# Redesigning a minibinder against a bacterial helix-turn-helix transcriptional regulator

The target, a bacterial helix-turn-helix transcriptional regulator: MKEGTVELPGNCRLTSNYDVLQWDVREGCEVRQILDRIADKWSLLVIALLDKRTMRFAELLRSIEGVSKRMLTTTLRQLERDGIVERTVYPTVPPKVEYNLTPLGNSLHETVQALVIWTEANQAKIAEARSRYETRQGEGV

The starting binder, 64 residues long: ESELARILRAIMRSPRFMRRNAKSASLRAYARRMLRAFRWLMRAFGIPLTADELADDDDDDDDD

This is the structural model for those sequences.
């Protein structure tokens, strides 16, 4: 049995004695870098466009105001590198290139949607908990 | 600033661009929904919003 080392790509290793206090401030952590990927300027828009559909580069470009071909290419390449987007080249003349979300990409998008839904569903509970905590602190007067 | 604050602030960046740059009204509405949820969460956790984040706070009209 591995000593709690997790086989994640990159430099963010999770060991059995991993210092959770350093999780918040670690630079170069691959988990942090993946979260920054979904926070990237164009990435979530591309992911949302590809939700439940396949699109060609020109279709994506036409669907996004202000993105350049270079920036869209870079965004798609990064998403492909991370296993979120699949690029398929069909050997037609000229070649047809299509993009779609992988199962991982679909799962990531669902997770983002779940955070939104969770926040919306729990606003009252969070507000009540905070109010109860602040009241208890004031009662100790 | 906590790591949660940095994550939430970073996550808001992409939906702000989606709201401004998606041609689809449904995607813009999705972006507005995300932004409302995340701004609320930041306020609930005492995370100050930037001027840009506040400027988008009352933009709830449909931009068809």
């Amino acid at each position: 049995m591995k000593e709690g080392t997790v086989e994640l790509p990159g430099n963010c290793r999770l060991t059995s004695n991993y210092d959770v206090l350093q999780w918040d401030v670690r630079e170069g952590c691959e988990v942090r870098q993946i979260l920054d990927r979904i926070a990237d300027k164009w990435s979530l828009l591309v992911i949302a466009l590809l939700d439940k559909r396949t699109m060609r580069f020109a279709e994506l470009l036409r669907s996004i105001e202000g993105v350049s071909k270079r920036m869209l290419t870079t965004t798609l390449r990064q998403l492909e590198r991370d296993g979120i987007v699949e690029r398929t080249v069909y050997p037609t003349v000229p070649p047809k290139v299509e993009y779609n979300l992988t199962p991982l990409g679909n799962s990531l998008h669902e997770t983002v949607q779940a955070l939104v839904i969770w926040t919306e569903a729990n606003q009252a509970k969070i507000a009540e908990a905070r109010s109860r905590y602040e009241t208890r602190q004031g009662e100790g007067v | 600033e906590s790591e949660l604050a940095r994550i939430l602030r970073a996550i808001m960046r992409s939906p702000r661009f989606m709201r401004r740059n998606a041609k689809s009204a449904s995607l813009r509405a999705y972006a507005r929904r995300m932004l409302r949820a995340f701004r609320w969460l930041m306020r609930a956790f005492g995370i100050p919003l930037t001027a840009d984040e506040l400027a988008d706070d009352d933009d709830d009209d449909d931009d068809d």

The binder meets its site with two helices and a connecting loop. Helix 1 runs past target Arg32 and the stretch from Asp40 to Leu45. The loop meets target Arg62, Ser63 and Glu65, while helix 2 follows a target helix bearing Leu115, Val116, Thr119, Glu120 and Ile126. All structures and outcomes here are predicted by computation, and none is measured.

## Round 1

What happens when binder Lys23 goes to Met and Arg43 to Ser?

Result: Predicted binding is reduced, and the variant cannot be placed reliably on the target. In the starting loop, Lys23 lies against target Glu65 and hydrogen-bonds to the backbone of Arg62 and Ser63, whereas binder Arg43 only grazes target Arg130. Losing the lysine is the likelier cause, though neither change is tested alone.

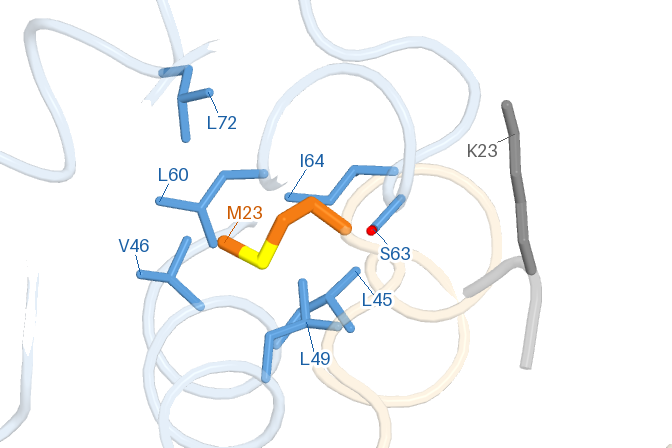
Lys23 to Met, overlaid on the earlier pose, with the old side chain gray, the new one orange and target residues, including Leu49, Ser63 and Ile64, blue. These views use one predicted model apiece and draw its polar contacts as dashes; the discussion ignores those that don't recur across predictions.

## Round 2

How does the binder fare with Glu3 to Gln and Leu41 to Arg?

Result: It scores below the starting design, with no dependable pose. Glutamine gives up the charge behind Glu3's salt bridge to target Arg32, and arginine puts a charge where Leu41 rests against target Thr119. Either could account for the decline.

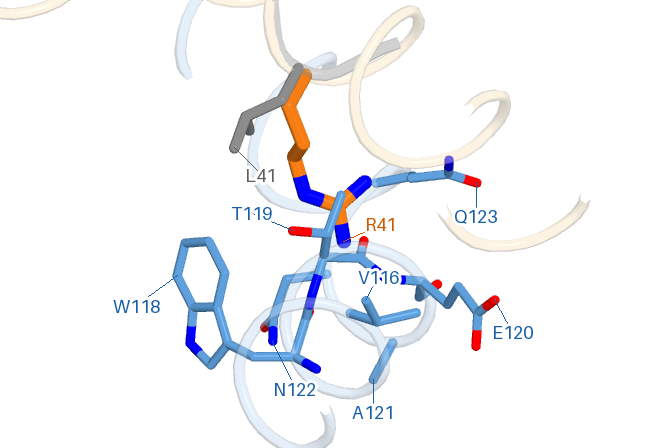
Leu41 to Arg, overlaid on the earlier pose near target Trp118, Thr119 and Gln123.

## Round 3

What follows from changing binder Ala10 to Leu and Arg33 to Asp?

Result: The pair is predicted to be deleterious, and the binder's placement is uncertain. Ala10 only brushes target Ala39, but Arg33, on helix 2, touches target Val116 and forms a salt bridge with Glu120. Aspartate would face that glutamate with a like charge, a plausible penalty, although the larger leucine may also contribute.

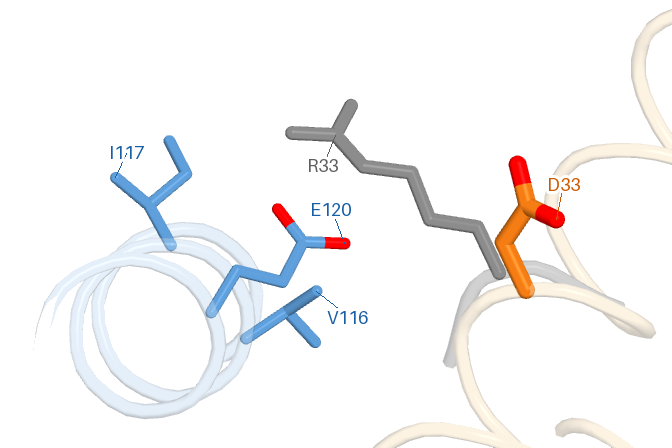
Arg33 to Asp, overlaid on the earlier pose beside target Val116, Ile117 and Glu120.

## Round 4

Suppose binder Phe17 and Phe38 both change to Trp. What is the effect?

Result: The variant is a poorer predicted binder and has no clear pose. Phe17 lies against target Lys41 and Trp42, and Phe38 against target Leu115 and Val116. The larger rings may not fit at one or both sites.

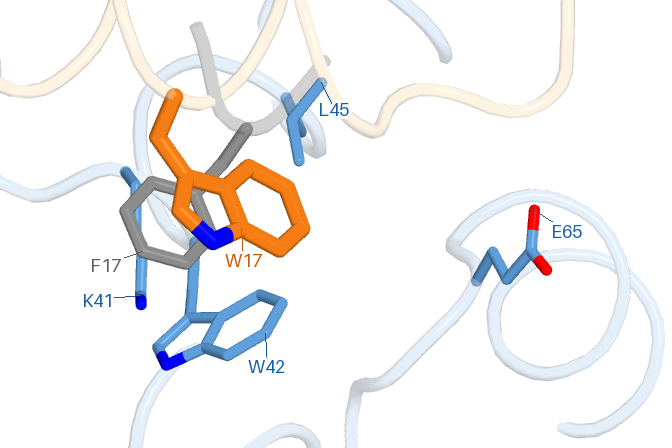
Phe17 to Trp, with target Lys41, Trp42, Leu45 and Glu65.

## Round 5

What do Ser14 to Trp and Leu41 to Tyr do to the binder?

Result: It is predicted to bind more weakly, and no trustworthy complex emerges. Ser14, on helix 1, sits close enough to hydrogen-bond to the backbone of target Asp40 and Leu44, so tryptophan probably lacks room. Tyrosine also adds bulk and a hydroxyl beside target Thr119.

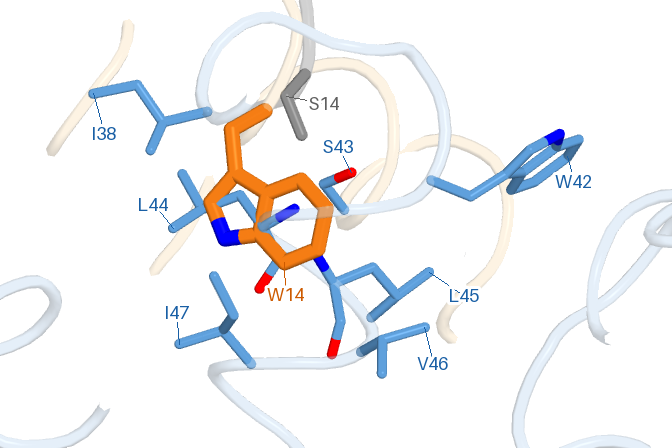
Ser14 to Trp, overlaid on the earlier pose among target Ile38, Trp42 and Leu44.

## Round 6

What if binder Phe17 to Trp is paired with Tyr30 to Met?

Result: This also scores below the start, without a reliable pose. Methionine cannot reproduce Tyr30's hydrogen bond to target His109 and may lose its contact with Gln113. Trp17 recurs from round 4, which casts suspicion on it without isolating it.

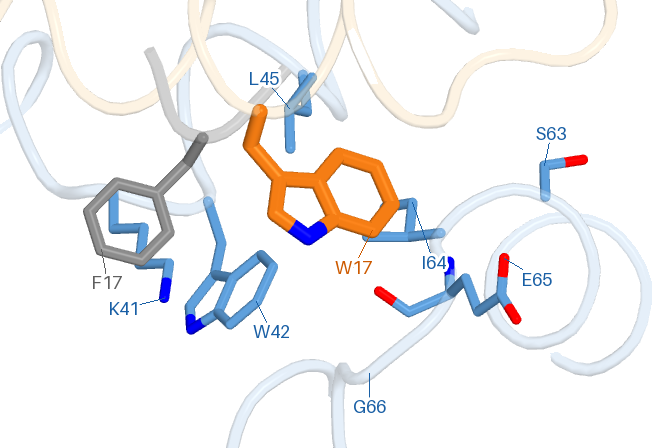
Phe17 to Trp, with target Lys41, Trp42, Leu45 and Ser63 to Gly66.

## Round 7

How do binder Trp40 to Phe and Ala44 to Leu affect the design?

Result: Predicted binding is essentially unchanged, so the start remains the best design so far. On helix 2, Phe40 keeps target Gln123 and Ile126 and adds Thr119, while Leu44 reaches target Ile126 and Arg130. Elsewhere, binder Leu27 gains target Ala48, but Glu3 and Arg33 lose packing against target Asp24 and Glu120, respectively. Gains and losses may cancel.

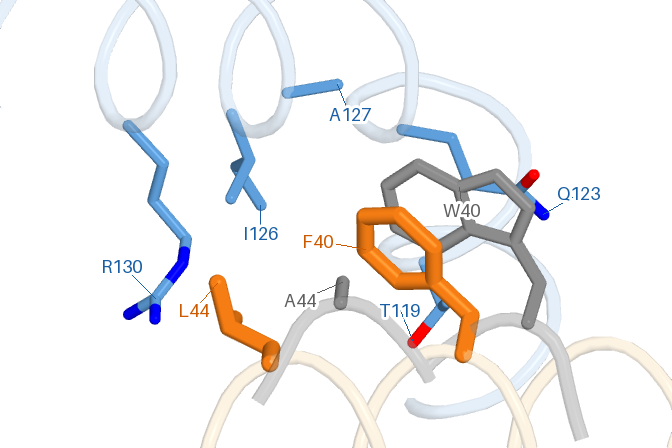
Trp40 to Phe and Ala44 to Leu, with target Thr119, Gln123, Ile126 and Arg130.

## Round 8

What is the effect of binder Phe17 to Thr alone?

Result: Predicted binding is improved, and Thr17 is carried forward. It still touches target Lys41 and Trp42 and adds a hydrogen bond to the Lys41 backbone, although binder Glu3 loses target Asp24. A small side chain with a hydroxyl seems to suit this accessible backbone better than an aromatic ring.

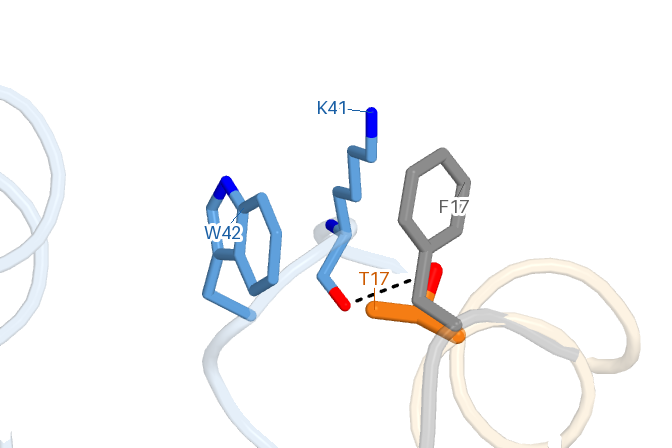
Phe17 to Thr, with target Lys41 and Trp42.

## Round 9

How does the binder respond to Met34 to Glu?

Result: It scores far below the best design so far and has no credible pose. Met34, on helix 2, lies against target Leu44 and Val116. Burying a carboxylate between these nonpolar side chains probably strips it of water without offering a partner in return.

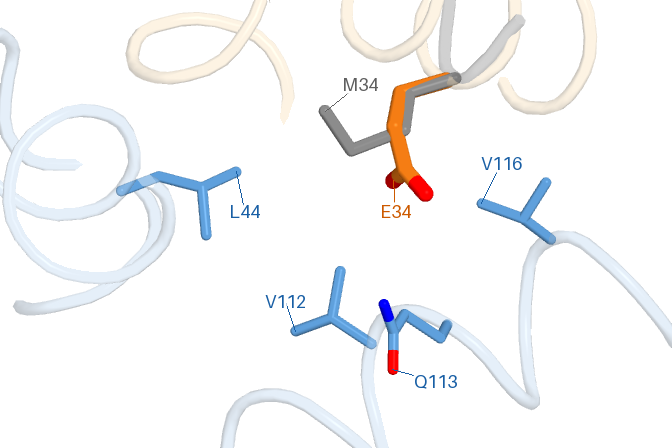
Met34 to Glu, overlaid on the earlier pose near target Leu44, Val112 and Val116.

## Round 10

With Thr17 in place, what do binder Trp40 to Phe and Ala44 to Leu do?

Result: The pair is now predicted to be beneficial, and both changes stay. Phe40 again adds target Thr119, and Leu44 settles against target Ile126, which alanine scarcely reaches. However, binder Arg33 loses packing against target Glu120, and Phe38 against target Leu115 and Val116. Better nonpolar coverage may help, but the contacts do not clearly explain the difference from round 7.

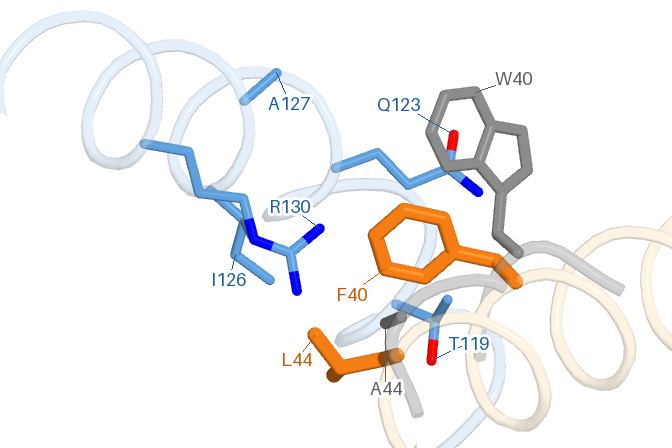
Trp40 to Phe and Ala44 to Leu, beside target Thr119, Gln123, Ile126 and Arg130.

## Round 11

What comes of changing binder Ala22 and Met34 both to Phe?

Result: The variant is a much poorer predicted binder whose position is unresolved. Ala22, in the loop, touches target Leu45, and Met34 touches target Val116. Phenylalanine is nonpolar like these neighbors, so size or rigidity at either position is the likelier problem.

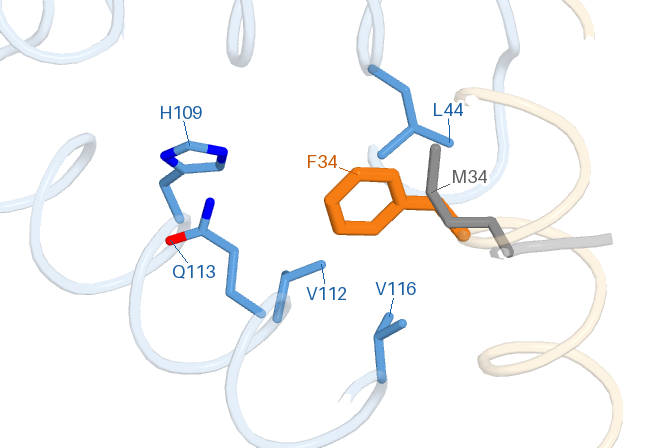
Met34 to Phe, with target Leu44, His109, Val112 and Val116.

## Round 12

How does the binder fare with Ile7 to Leu and Ser14 to Gly?

Result: It scores above the best design so far and replaces it. Leu7 keeps target Leu35 and adds Trp23 and Arg32. Gly14 gives up serine's hydrogen bonds and only skims target Ala39 to Lys41 and Leu44, while binder Pro15 gains contact with target Leu44. Leucine's reach, glycine's smallness or both may help helix 1 settle.

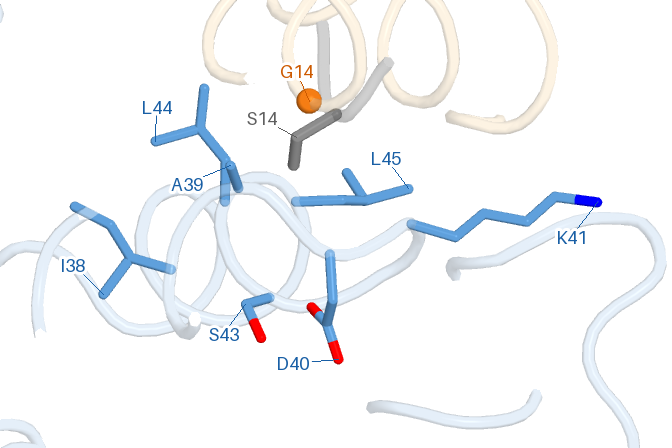
Ser14 to Gly, with target Ala39, Asp40, Lys41 and Leu44.

## Round 13

What happens when binder Ala22 and Arg43 both change to Leu?

Result: Predicted binding is sharply reduced. Leu22 keeps target Leu45 and adds Leu49, but neighboring Lys23 loses its packing against target Arg62 and its backbone hydrogen bond with Ser63. Binder position 43 also loses a backbone hydrogen bond to target Arg130. With round 11, this suggests, without proving, that bulk at position 22 displaces the loop.

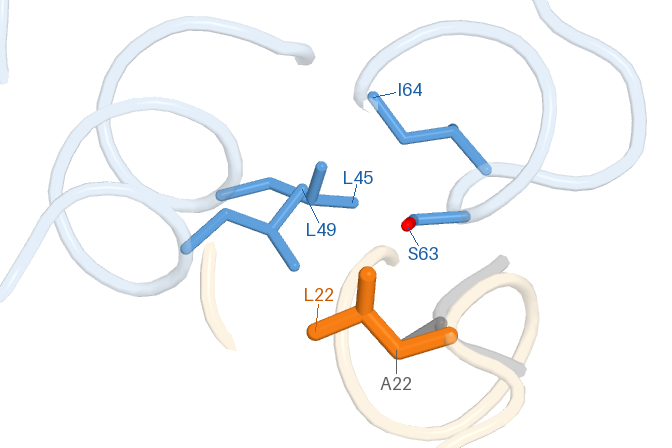
Ala22 to Leu, with target Leu45, Leu49, Ser63 and Ile64.

## Round 14

What is the effect of binder Ala37 to Lys with Phe40 to Thr?

Result: The variant is predicted to bind far more weakly, with no convincing pose. Lysine brings a long, charged chain where Ala37 fits against target Val116 and Thr119. Threonine removes the ring covering target Thr119, Gln123 and Ile126. Either could unseat helix 2.

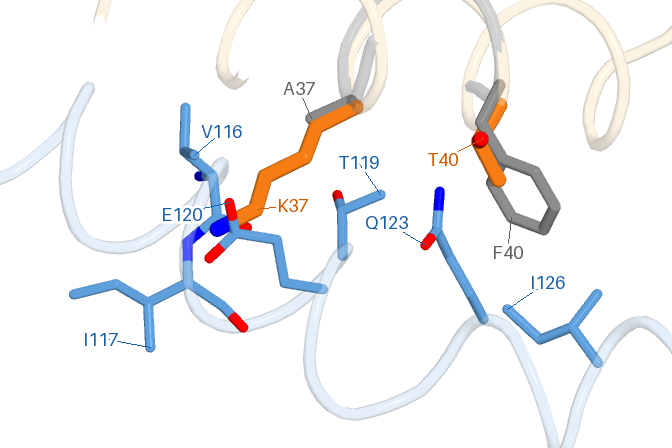
Ala37 to Lys and Phe40 to Thr, overlaid on the earlier pose along target Val116, Thr119, Gln123 and Ile126.

## Round 15

What do binder Pro15 to Gly and Phe38 to Tyr produce?

Result: They give a better predicted binder, and both are kept. Tyr38 retains target Leu115, adds Val112 and Val116, and hydrogen-bonds to the Val112 backbone. Gly15 drops proline's contact with target Leu44.

Elsewhere, binder Arg13 trades packing against target Lys41 for a hydrogen bond to the Ala39 backbone, and Arg33 gains target Val116. Binder Tyr30 loses its bond to target His109, and Met34 its contact with target Leu44. Tyrosine's hydroxyl is an appealing explanation, but removing proline from helix 1 may matter too.

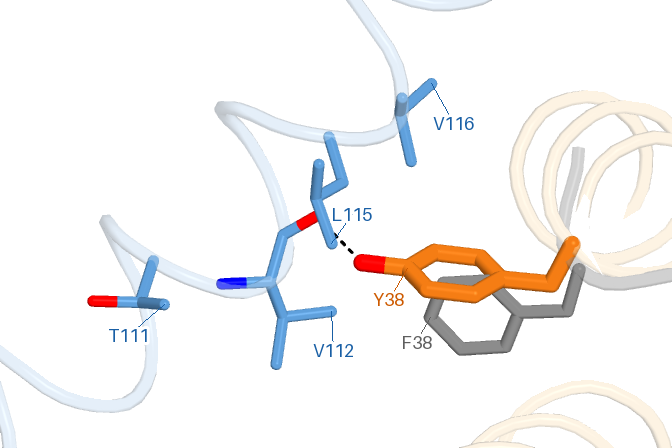
Phe38 to Tyr, with target Thr111, Val112, Leu115 and Val116.

## Round 16

How do binder Lys23 to Glu and Arg33 to Phe affect the design?

Result: They are predicted to be strongly deleterious, leaving no reliable pose. Glu23 would bring a negative charge near target Glu65, and Phe33 cannot form the salt bridge to target Glu120. As in rounds 1 and 3, losing a positive charge beside an acidic target residue may be costly.

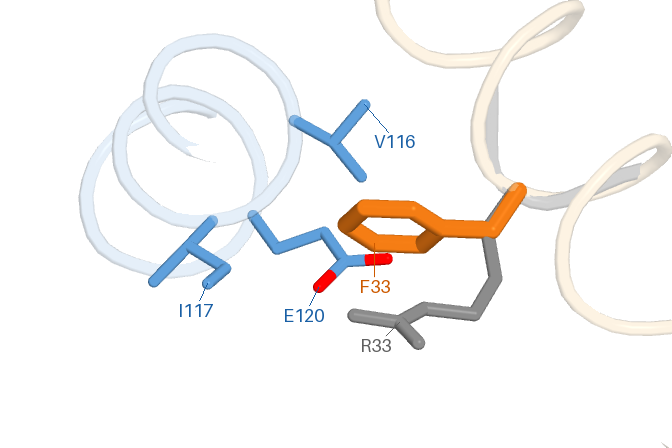
Arg33 to Phe, overlaid on the earlier pose beside target Val116, Ile117 and Glu120.

## The final design and what the target favors

The best design comes from round 15 and scores far above the start. It carries Ile7 to Leu, Ser14 to Gly, Pro15 to Gly, Phe17 to Thr, Phe38 to Tyr, Trp40 to Phe and Ala44 to Leu, and its interface is predicted with confidence.

Its sequence: ESELARLLRAIMRGGRTMRRNAKSASLRAYARRMLRAYRFLMRLFGIPLTADELADDDDDDDDD

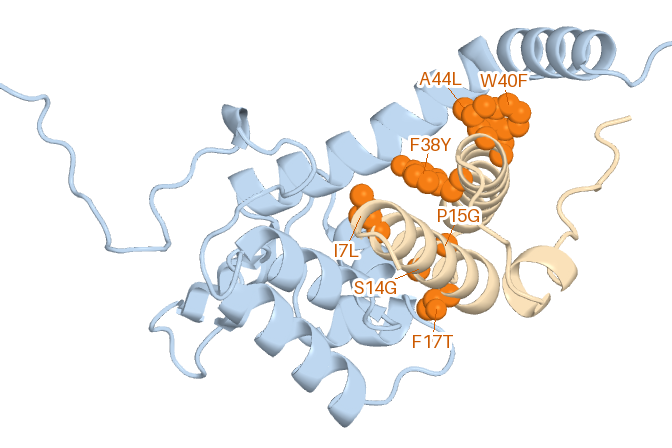
The final complex, with the target pale blue, the binder pale orange and side chains that differ from the start as orange spheres.

On binder helix 1, the predictions favor threonine at 17, bonding to the backbone of target Lys41, the only gain traced to a single change. They also favor leucine at 7 against target Leu35 and glycines at 14 and 15, each adopted as part of a pair. In the loop, they favor keeping small Ala22 against target Leu45 and positive Lys23 beside target Arg62, Ser63 and Glu65.

On helix 2, they favor a largely nonpolar face: Met34 and Ala37 against target Val116, Tyr38 reaching the backbone of target Val112, Leu41 against target Leu115, and Phe40 and Leu44 over target Ile126. Binder Arg33 supplies the charge that pairs with target Glu120.

The clearest thing to avoid is a negative charge at binder position 34. Paired changes also argue, less directly, against bulk at 14 or 22, tryptophan at 17, charge at 37 or 41, and removing the positive charge at 23 or 33.